Review of a nanobody designed against CapC

The nanobody covers a surface of Bacillus subtilis PGA biosynthesis protein CapC made up of the N-terminus, the aromatic end of the last helix, and a neighbouring helix and loops. All structures and binding outcomes here are computed, not measured.

Target sequence: MFGSDLYIALILGVLLSLIFAEKTGIVPAGLVVPGYLGLVFNQPVFILLVLLVSLLTYVIVKYGLSKFMILYGRRKFAAMLITGIVLKIAFDFLYPIVPFEIAEFRGIGIIVPGLIANTIQKQGLTITFGSTLLLSGATFAIMFVYYLI

Starting nanobody: QVQLVESGGGLVQPGGSLRLSCAASGFTFDGPYPLAMGWFRQAPGQGLEAVAAIYIKDGITYYADSVKGRFTISRDNSKNTLYLQMNSLRAEDTAVYYCAATNNLVLSSPHLYDYWGQGTLVTVSS

The predicted pose of the binder on its target:
């Protein structure tokens, strides 16, 4: 069964994220995000597209929707998540030649841009992108070495 | 220059067996590339379907549910060759079979494979 070992990467990503948060106080975008992106970390177009959609989600909610709606707490999180889902679906529909999804984790993949966008709102752009890429890279490296050795 | 060359396809009756081979050149299985290799198939009018995959170093294998128990993927590092033993073949196994190589952890997604063979036709018919 394909993908039976891929959940190990998600668990490893969660563990690394929790350890990182304990040591630094910086919580990466969603606990599942470093594991998900770690599976495709050596695909720079995939990573770039996820980060760009995440940034676009953040900008749309912060500077667009917030002018028409009062967004706080769970409403702001929901707005980030829903906007991220809509953008991911729209991108996949308009540009099917460049897919950026993992079929076994499509449910996770569709919410990843919104999760990153919400974390940008909470912790800032630099810290979010930096920690997410660091932990995704660490997850990838551990998984890659495991299968290389 | 990486090249993958498939062989062993042909016509076989239902319940029969075939062994596909994929000879690799441009890398060695004991080198840093590839992390994994796999077999994909494409039936007429269908998209690519992952059939089986193997992590080259440790030999861990994966199979599609439709072929599990009937197909066996293996490799021979001394011959730099990937194999697919297909047993108990059915009409629905009729397709062009492709060999592919990757350094990605996700083995089921054909767009994440770097190098592809040209394919070998397998026809299962009475």
């Amino acid at each position: 069964m394909f993908g039976s070992d891929l959940y190990i990467a998600l668990i490893l990503g969660v563990l690394l994220s929790l350890i990182f948060a304990e040591k630094t106080g910086i919580v990466p975008a969603g606990l599942v995000v470093p594991g998900y992106l770690g599976l495709v970390f050596n695909q720079p177009v995939f990573i770039l597209l996820v980060l760009l959609v995440s940034l676009l989600t953040y900008v749309i909610v912060k500077y667009g929707l917030s002018k028409f709606m009062i967004l706080y707490g769970r409403r702001k999180f929901a707005a980030m998540l829903i906007t991220g889902i809509v953008l991911k679906i729209a991108f996949d529909f308009l540009y099917p030649i460049v897919p950026f999804e993992i079929a076994e984790f499509r449910g996770i993949g569709i919410i990843v841009p919104g999760l990153i966008a919400n974390t940008i709102q909470k912790q800032g752009l630099t810290i979010t992108f930096g920690s997410t890429l660091l932990l995704s890279g660490a997850t990838f490296a551990i998984m890659f070495v495991y299968y290389l050795i | 220059q990486v090249q993958l060359v498939e062989s062993g396809g042909g016509l076989v009756q239902p319940g029969g067996s075939l062994r596909l081979s994929c000879a690799a050149s441009g890398f060695t299985f004991d080198g840093p590339y590839p992390l994994a290799m796999g077999w994909f198939r494409q039936a007429p009018g269908q998209g690519l379907e992952a059939v089986a995959a193997i992590y080259i170093k440790d030999g861990i294998t994966y199979y599609a549910d439709s072929v599990k128990g009937r197909f066996t993927i293996s490799r021979d590092n001394s011959k730099n060759t990937l194999y697919l033993q297909m047993n108990s073949l059915r009409a629905e196994d009729t397709a062009v079979y492709y060999c592919a190589a990757t350094n990605n952890l996700v083995l089921s997604s054909p767009h994440l494979y770097d190098y592809w063979g040209q394919g070998t036709l397998v026809t299962v018919s009475s």

Numbering is sequential along each chain, not by an antibody scheme. Residues belong to the binder unless marked as CapC's.

1. Relative to the starting design, tryptophan, leucine and aspartate in place of Ala53, Tyr55 and Val106 probably bind far worse. The original residues touch CapC Phe2, Tyr147 and Ile102, respectively. No reliable pose emerges, so crowding or a buried charge is only a guess.

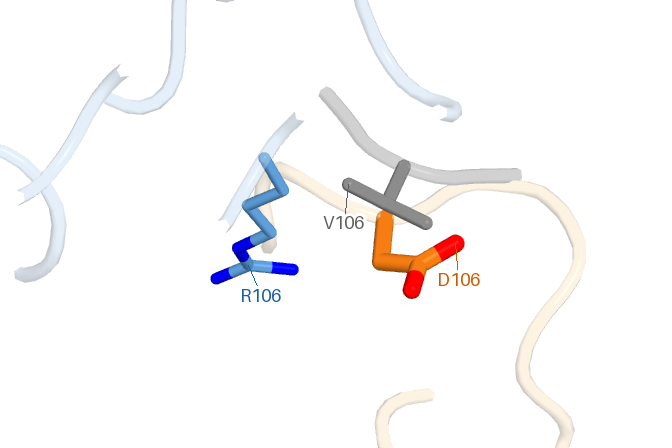
Aspartate in place of Val106 with CapC Arg106, the old binder overlaid on the new pose (old side chain gray, new orange, target blue). Dashes in these pictures mark polar contacts in a single prediction; the description keeps to bonds found in a majority of the models.

2. The interaction made with phenylalanine, aspartate and tyrosine in place of Leu35, Ser108 and His111 is predicted to weaken greatly. Ser108 hydrogen-bonds to CapC Glu104, which might repel aspartate, but the variant cannot be placed with confidence.

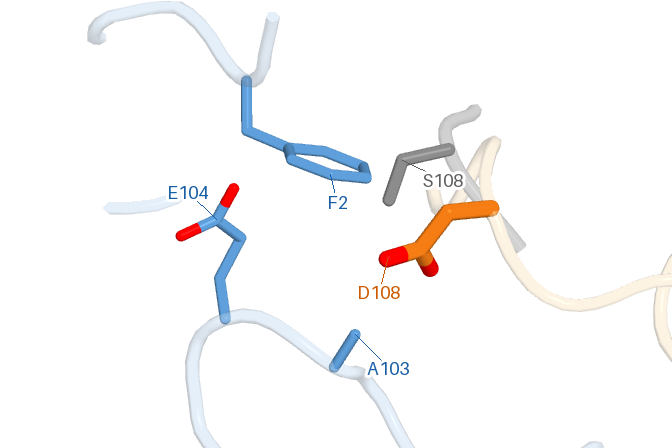
Aspartate in place of Ser108, with CapC Phe2, Ala103 and Glu104.

3. The complex with histidine and tyrosine in place of Asp58 and Ser108 is predicted to be far tighter. In CDR2, His58 turns a glancing contact into packing against CapC Tyr146 and Tyr147, hydrogen-bonding to the former. In CDR3, Tyr108 trades serine's hydrogen bond for contact with CapC Phe100, Ile102 and Phe105. Either may help, and both enter the running best.

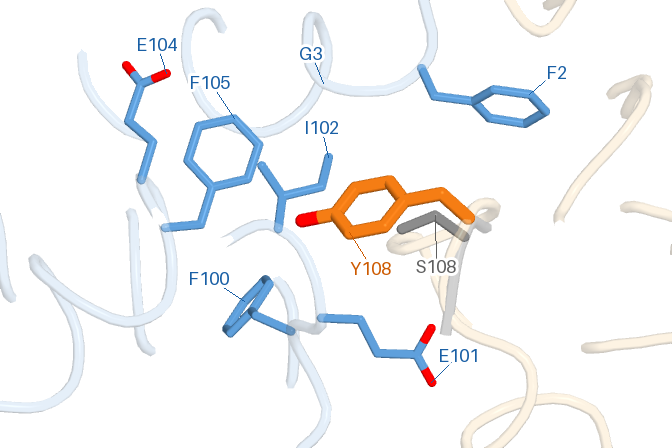
Tyrosine in place of Ser108, with CapC Phe2, Phe100, Ile102 and Phe105.

4. Glutamate in place of Asp30 makes essentially no predicted difference and is not kept. Neither acid at this CDR1 position touches CapC consistently.

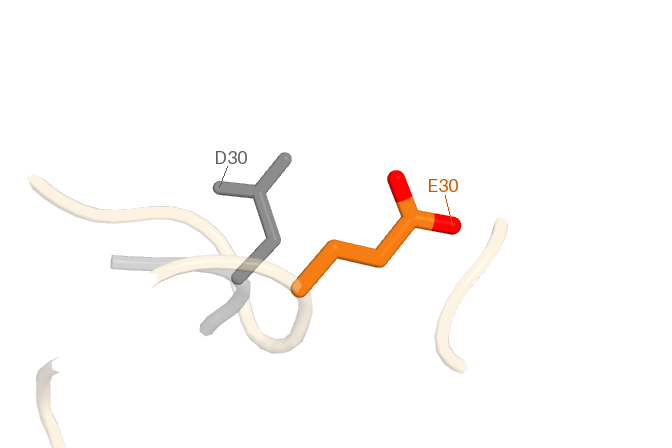
Glutamate in place of Asp30, with no CapC residue close enough to draw.

5. Per the model, tyrosine, asparagine and valine in place of Leu35, Leu105 and Tyr108 lower affinity sharply, leaving no dependable pose. Leu105 lies against CapC Leu39, Phe140, Met143 and Tyr147, a greasy patch that probably suits an amide poorly, though the other mutations may contribute.

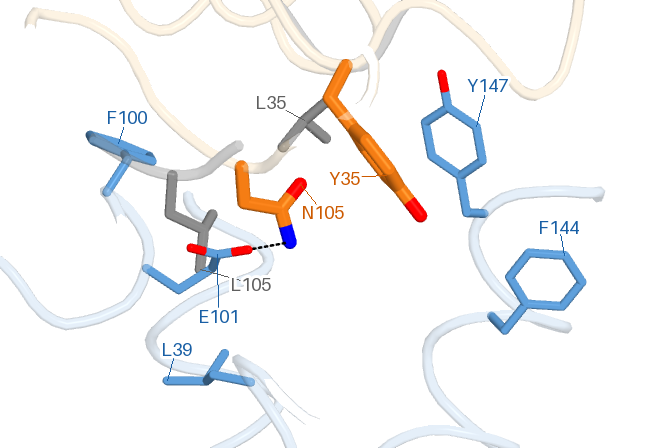
Asparagine and tyrosine in place of Leu105 and Leu35, the old binder overlaid on the new pose, with CapC Leu39, Phe144 and Tyr147.

6. If arginines are introduced in place of Tyr55, Lys57 and Tyr108, binding is expected to improve slightly. Arg55 turns a hydrogen bond with CapC Asp5 into a salt bridge, and Arg57 bonds to the backbone of CapC Leu148. Arg108 exchanges much of tyrosine's packing for hydrogen bonds but approaches CapC Arg106, possibly limiting the gain. All three carry forward.

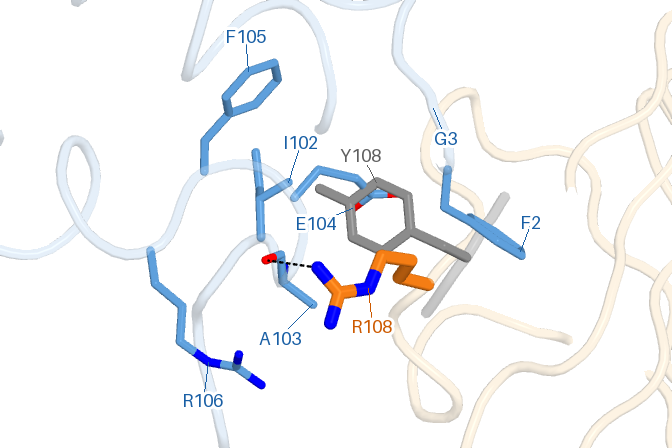
Arginine in place of Tyr108, with CapC Phe2, Ala103, Glu104 and Arg106.

7. Relative to the running best, valine, lysine and serine in place of Ile56, His58 and Arg108 are predicted to bind slightly better. Ser108 regains its side-chain bond to CapC Glu104 and removes the like-charge pairing, a plausible benefit. Lys58 rests on CapC Tyr146 instead of Tyr147, while position 56 makes no lasting contact. This becomes the running best.

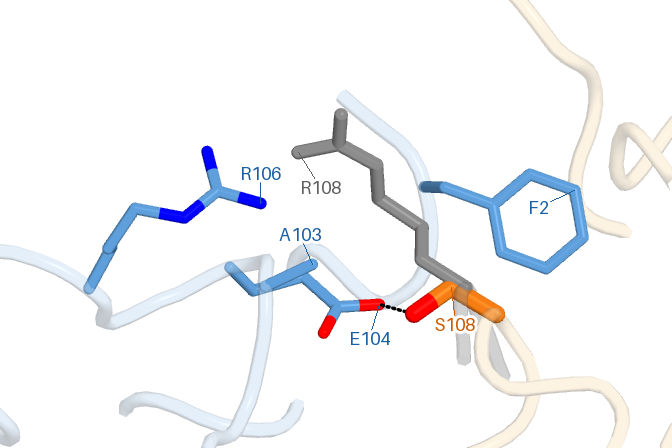
Serine in place of Arg108, with CapC Phe2, Glu104 and Arg106.

8. The interaction made with serine, asparagine and lysine in place of Gly31, Pro32 and Arg57 loses predicted strength. The two CDR1 positions hardly engage the target. Lys57 still touches CapC Leu148 but lacks arginine's bond to its backbone, which may explain the loss, as might altered CDR1 flexibility.

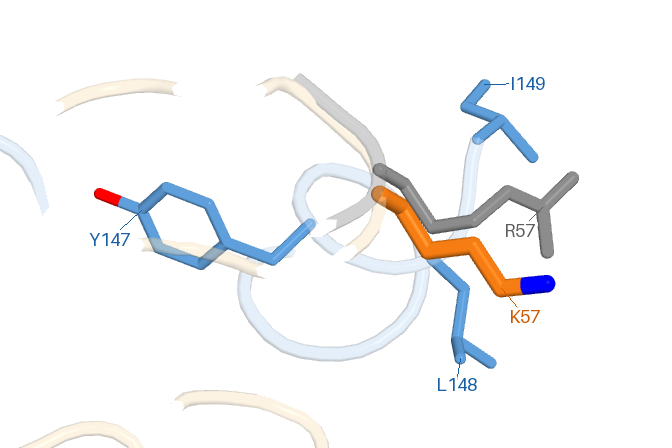
Lysine in place of Arg57, with CapC Tyr147, Leu148 and Ile149.

9. The modelled complex with valine in place of Leu35 and methionines in place of Arg57 and Leu105 is far looser. Leu35 spans CapC Phe144, Tyr147 and Leu148, whereas the shorter valine only grazes the first. Met57 loses arginine's hydrogen bond. Met105 retains leucine's contacts, making it the least obvious cause.

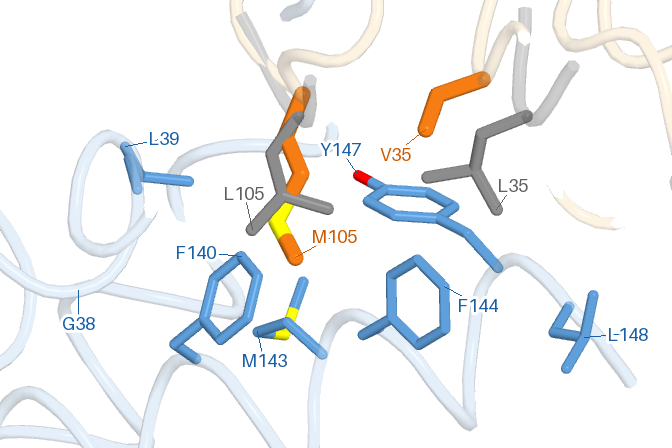
Methionine and valine in place of Leu105 and Leu35, with CapC Leu39, Phe140, Phe144 and Tyr147.

10. Tryptophan in place of Val106 leaves predicted binding about the same and is not kept. The ring reaches beyond CapC Ile102 to the target's Leu6, Leu39 and Phe105, but Ser108 loses its hydrogen bond, perhaps offsetting the added packing.

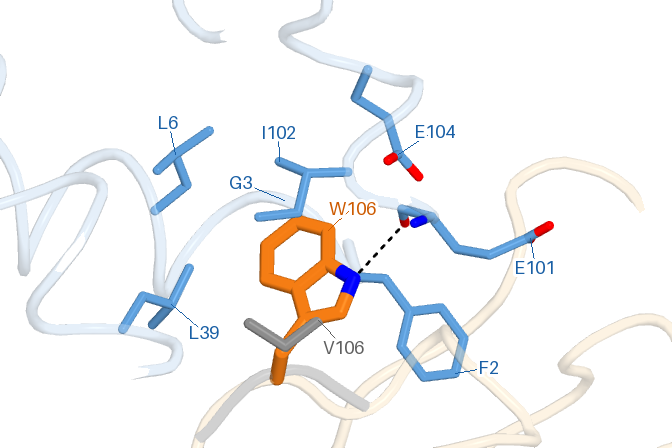
Tryptophan in place of Val106, with CapC Leu6, Leu39 and Ile102.

11. Per the model, valine in place of Leu107 lowers affinity. Both touch CapC Phe2, but Ala53 loses that contact and Leu35 leaves CapC Tyr147 and Leu148. The shorter side chain may change how the binder sits.

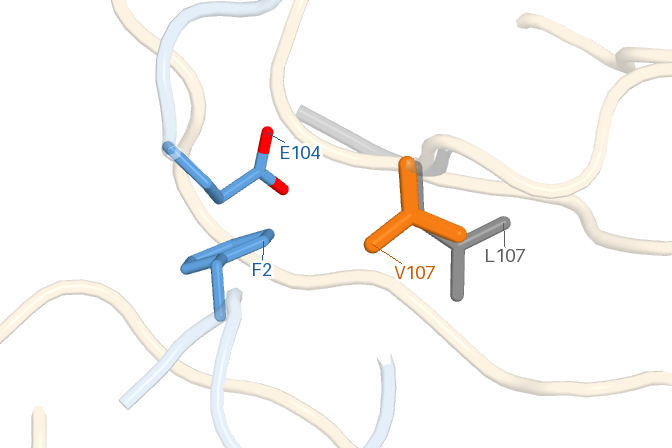
Valine in place of Leu107, with CapC Phe2 and Glu104.

12. If lysine, aspartate and tyrosine are introduced in place of Arg55, Ser108 and Leu112, binding is expected to weaken greatly. Lys55 pairs with CapC Asp5 and Tyr112 adds contacts, so suspicion falls on Asp108, which replaces a hydrogen bond to CapC Glu104 with a nearby like charge.

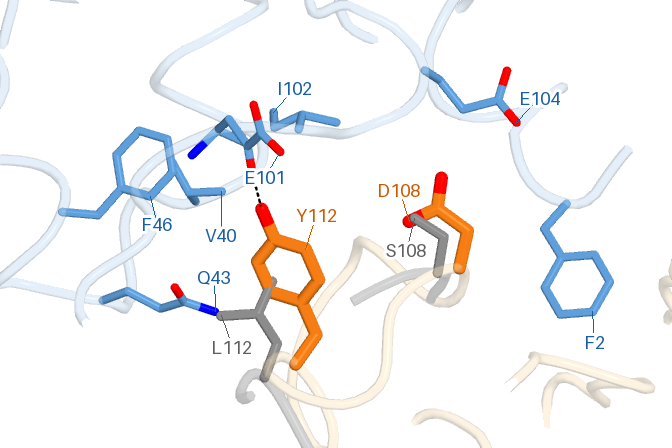
Tyrosine and aspartate in place of Leu112 and Ser108, with CapC Phe2, Val40, Gln43 and Glu104.

13. The complex with glutamine in place of Tyr62 is predicted to be tighter. This CDR2 amide keeps the contact with CapC Phe2 and the hydrogen bond to CapC Asp5, adding another to the backbone of CapC Gly3. Neighbouring Tyr63 gains a backbone-to-backbone bond with CapC Met1. This fuller hold on the N-terminus probably explains the gain, and Gln62 is kept.

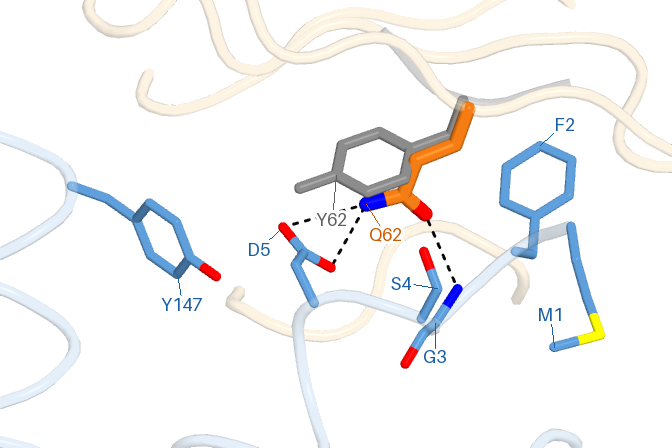
Glutamine in place of Tyr62, with CapC Met1, Phe2, Gly3 and Asp5.

14. Relative to the running best, leucine, glutamate and threonine in place of Arg55, Leu107 and His111 are predicted to bind far worse. Leu55 cannot keep the salt bridge to CapC Asp5, and Glu107 approaches that same acid while abandoning CapC Phe2. Both look costly, whereas Thr111 still touches CapC Pro99.

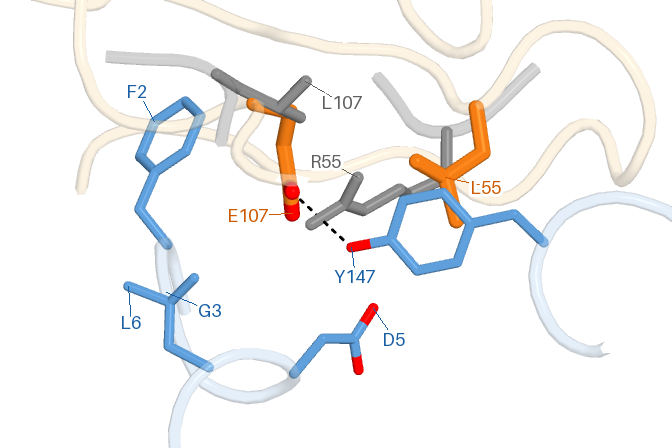
Leucine and glutamate in place of Arg55 and Leu107, with CapC Phe2, Asp5 and Tyr147.

15. The interaction made with isoleucine, tryptophan and leucine in place of Arg57, Lys58 and Asn103 loses much of its predicted strength. The original residues all touch CapC's last helix, but without a trustworthy pose the contacts cannot explain the result.

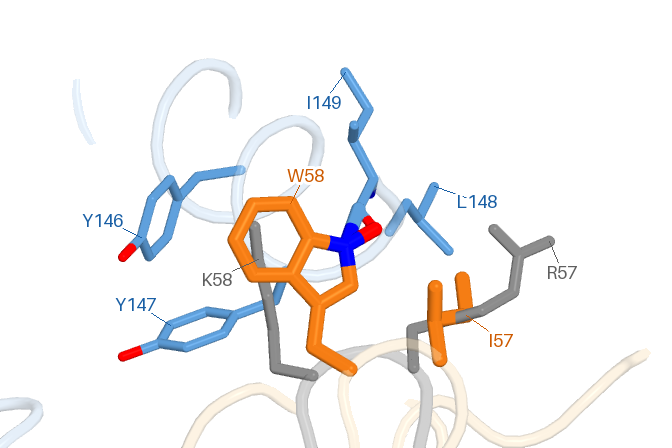
Tryptophan and isoleucine in place of Lys58 and Arg57, with CapC Tyr146 through Ile149.

16. Phenylalanine, tyrosine and leucine in place of Arg57, Lys58 and His111 bring a large predicted loss. Leu111 stays on CapC Pro99, and the rings add packing around CapC Ile149. That apparently fails to compensate for removing two positive charges and arginine's hydrogen bond.

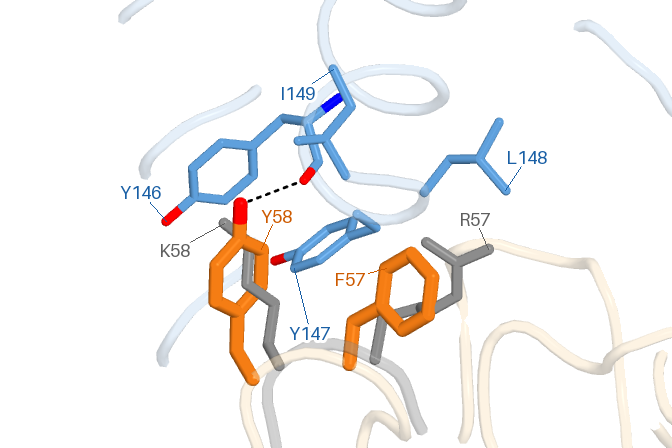
Tyrosine and phenylalanine in place of Lys58 and Arg57, with CapC Tyr146 through Ile149.

17. Per the model, valine in place of Lys58 lowers affinity. Contact shifts from CapC Tyr146 to Ile149, Arg57 loses its hydrogen bond, and Leu107 leaves CapC Phe2. Lysine's reach or charge may help position the binder.

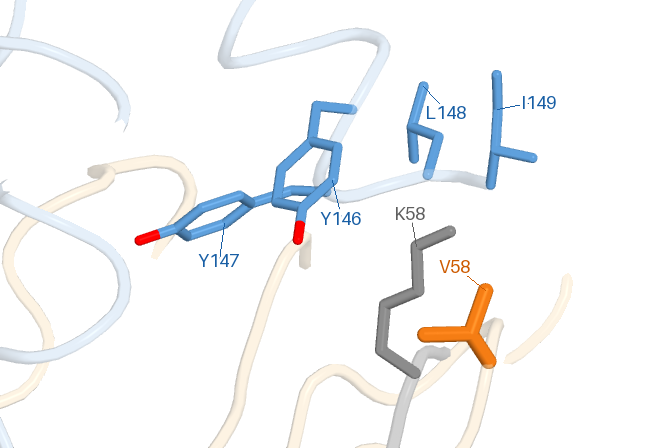
Valine in place of Lys58, with CapC Tyr146 through Ile149.

18. If asparagine, lysine and tyrosine are introduced in place of Pro32, Arg57 and Gln62, binding is expected to weaken greatly. Bonds to the backbones of CapC Met1, Gly3 and Leu148 disappear, along with Arg55's salt bridge, suggesting a poorer grip on both ends of the target chain.

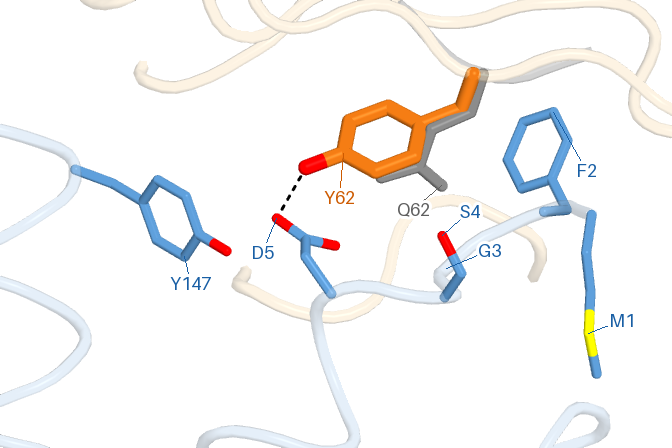
Tyrosine in place of Gln62, with CapC Met1, Phe2, Gly3 and Asp5.

The best design overall is variant 13: QVQLVESGGGLVQPGGSLRLSCAASGFTFDGPYPLAMGWFRQAPGQGLEAVAAIRVRKGITQYADSVKGRFTISRDNSKNTLYLQMNSLRAEDTAVYYCAATNNLVLSSPHLYDYWGQGTLVTVSS

It differs from the start only in CDR2, with Arg55, Val56, Arg57, Lys58 and Gln62. Its interface is confidently modelled, and it is predicted to bind far better than the starting design.

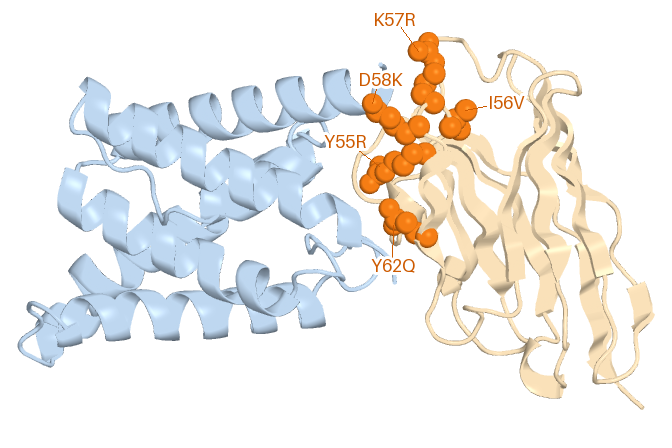
The final complex, with CapC pale blue, the binder pale orange and side chains that differ from the start as orange spheres.

The predictions favor a hydrophobic centre, with Leu35 and Leu105 against CapC's last helix and Leu107, Ala50 and Ala53 around CapC Phe2. Around it they favor polar and basic side chains: glutamine at 62 for the target's N-terminal backbone, arginine at 55 beside CapC Asp5, and arginine at 57 and lysine at 58 by the target's C-terminus. Position 108 accommodates serine, tyrosine or arginine. Of these preferences, only those at 58, 62 and 107 rest on single mutations.

The predictions argue against valine at 58 or 107 and, on evidence from combined mutations, against acids at 107 or 108, shortening Leu35, or hydrophobic replacements for Arg57. Extra bulk at 106 adds contacts without a predicted benefit.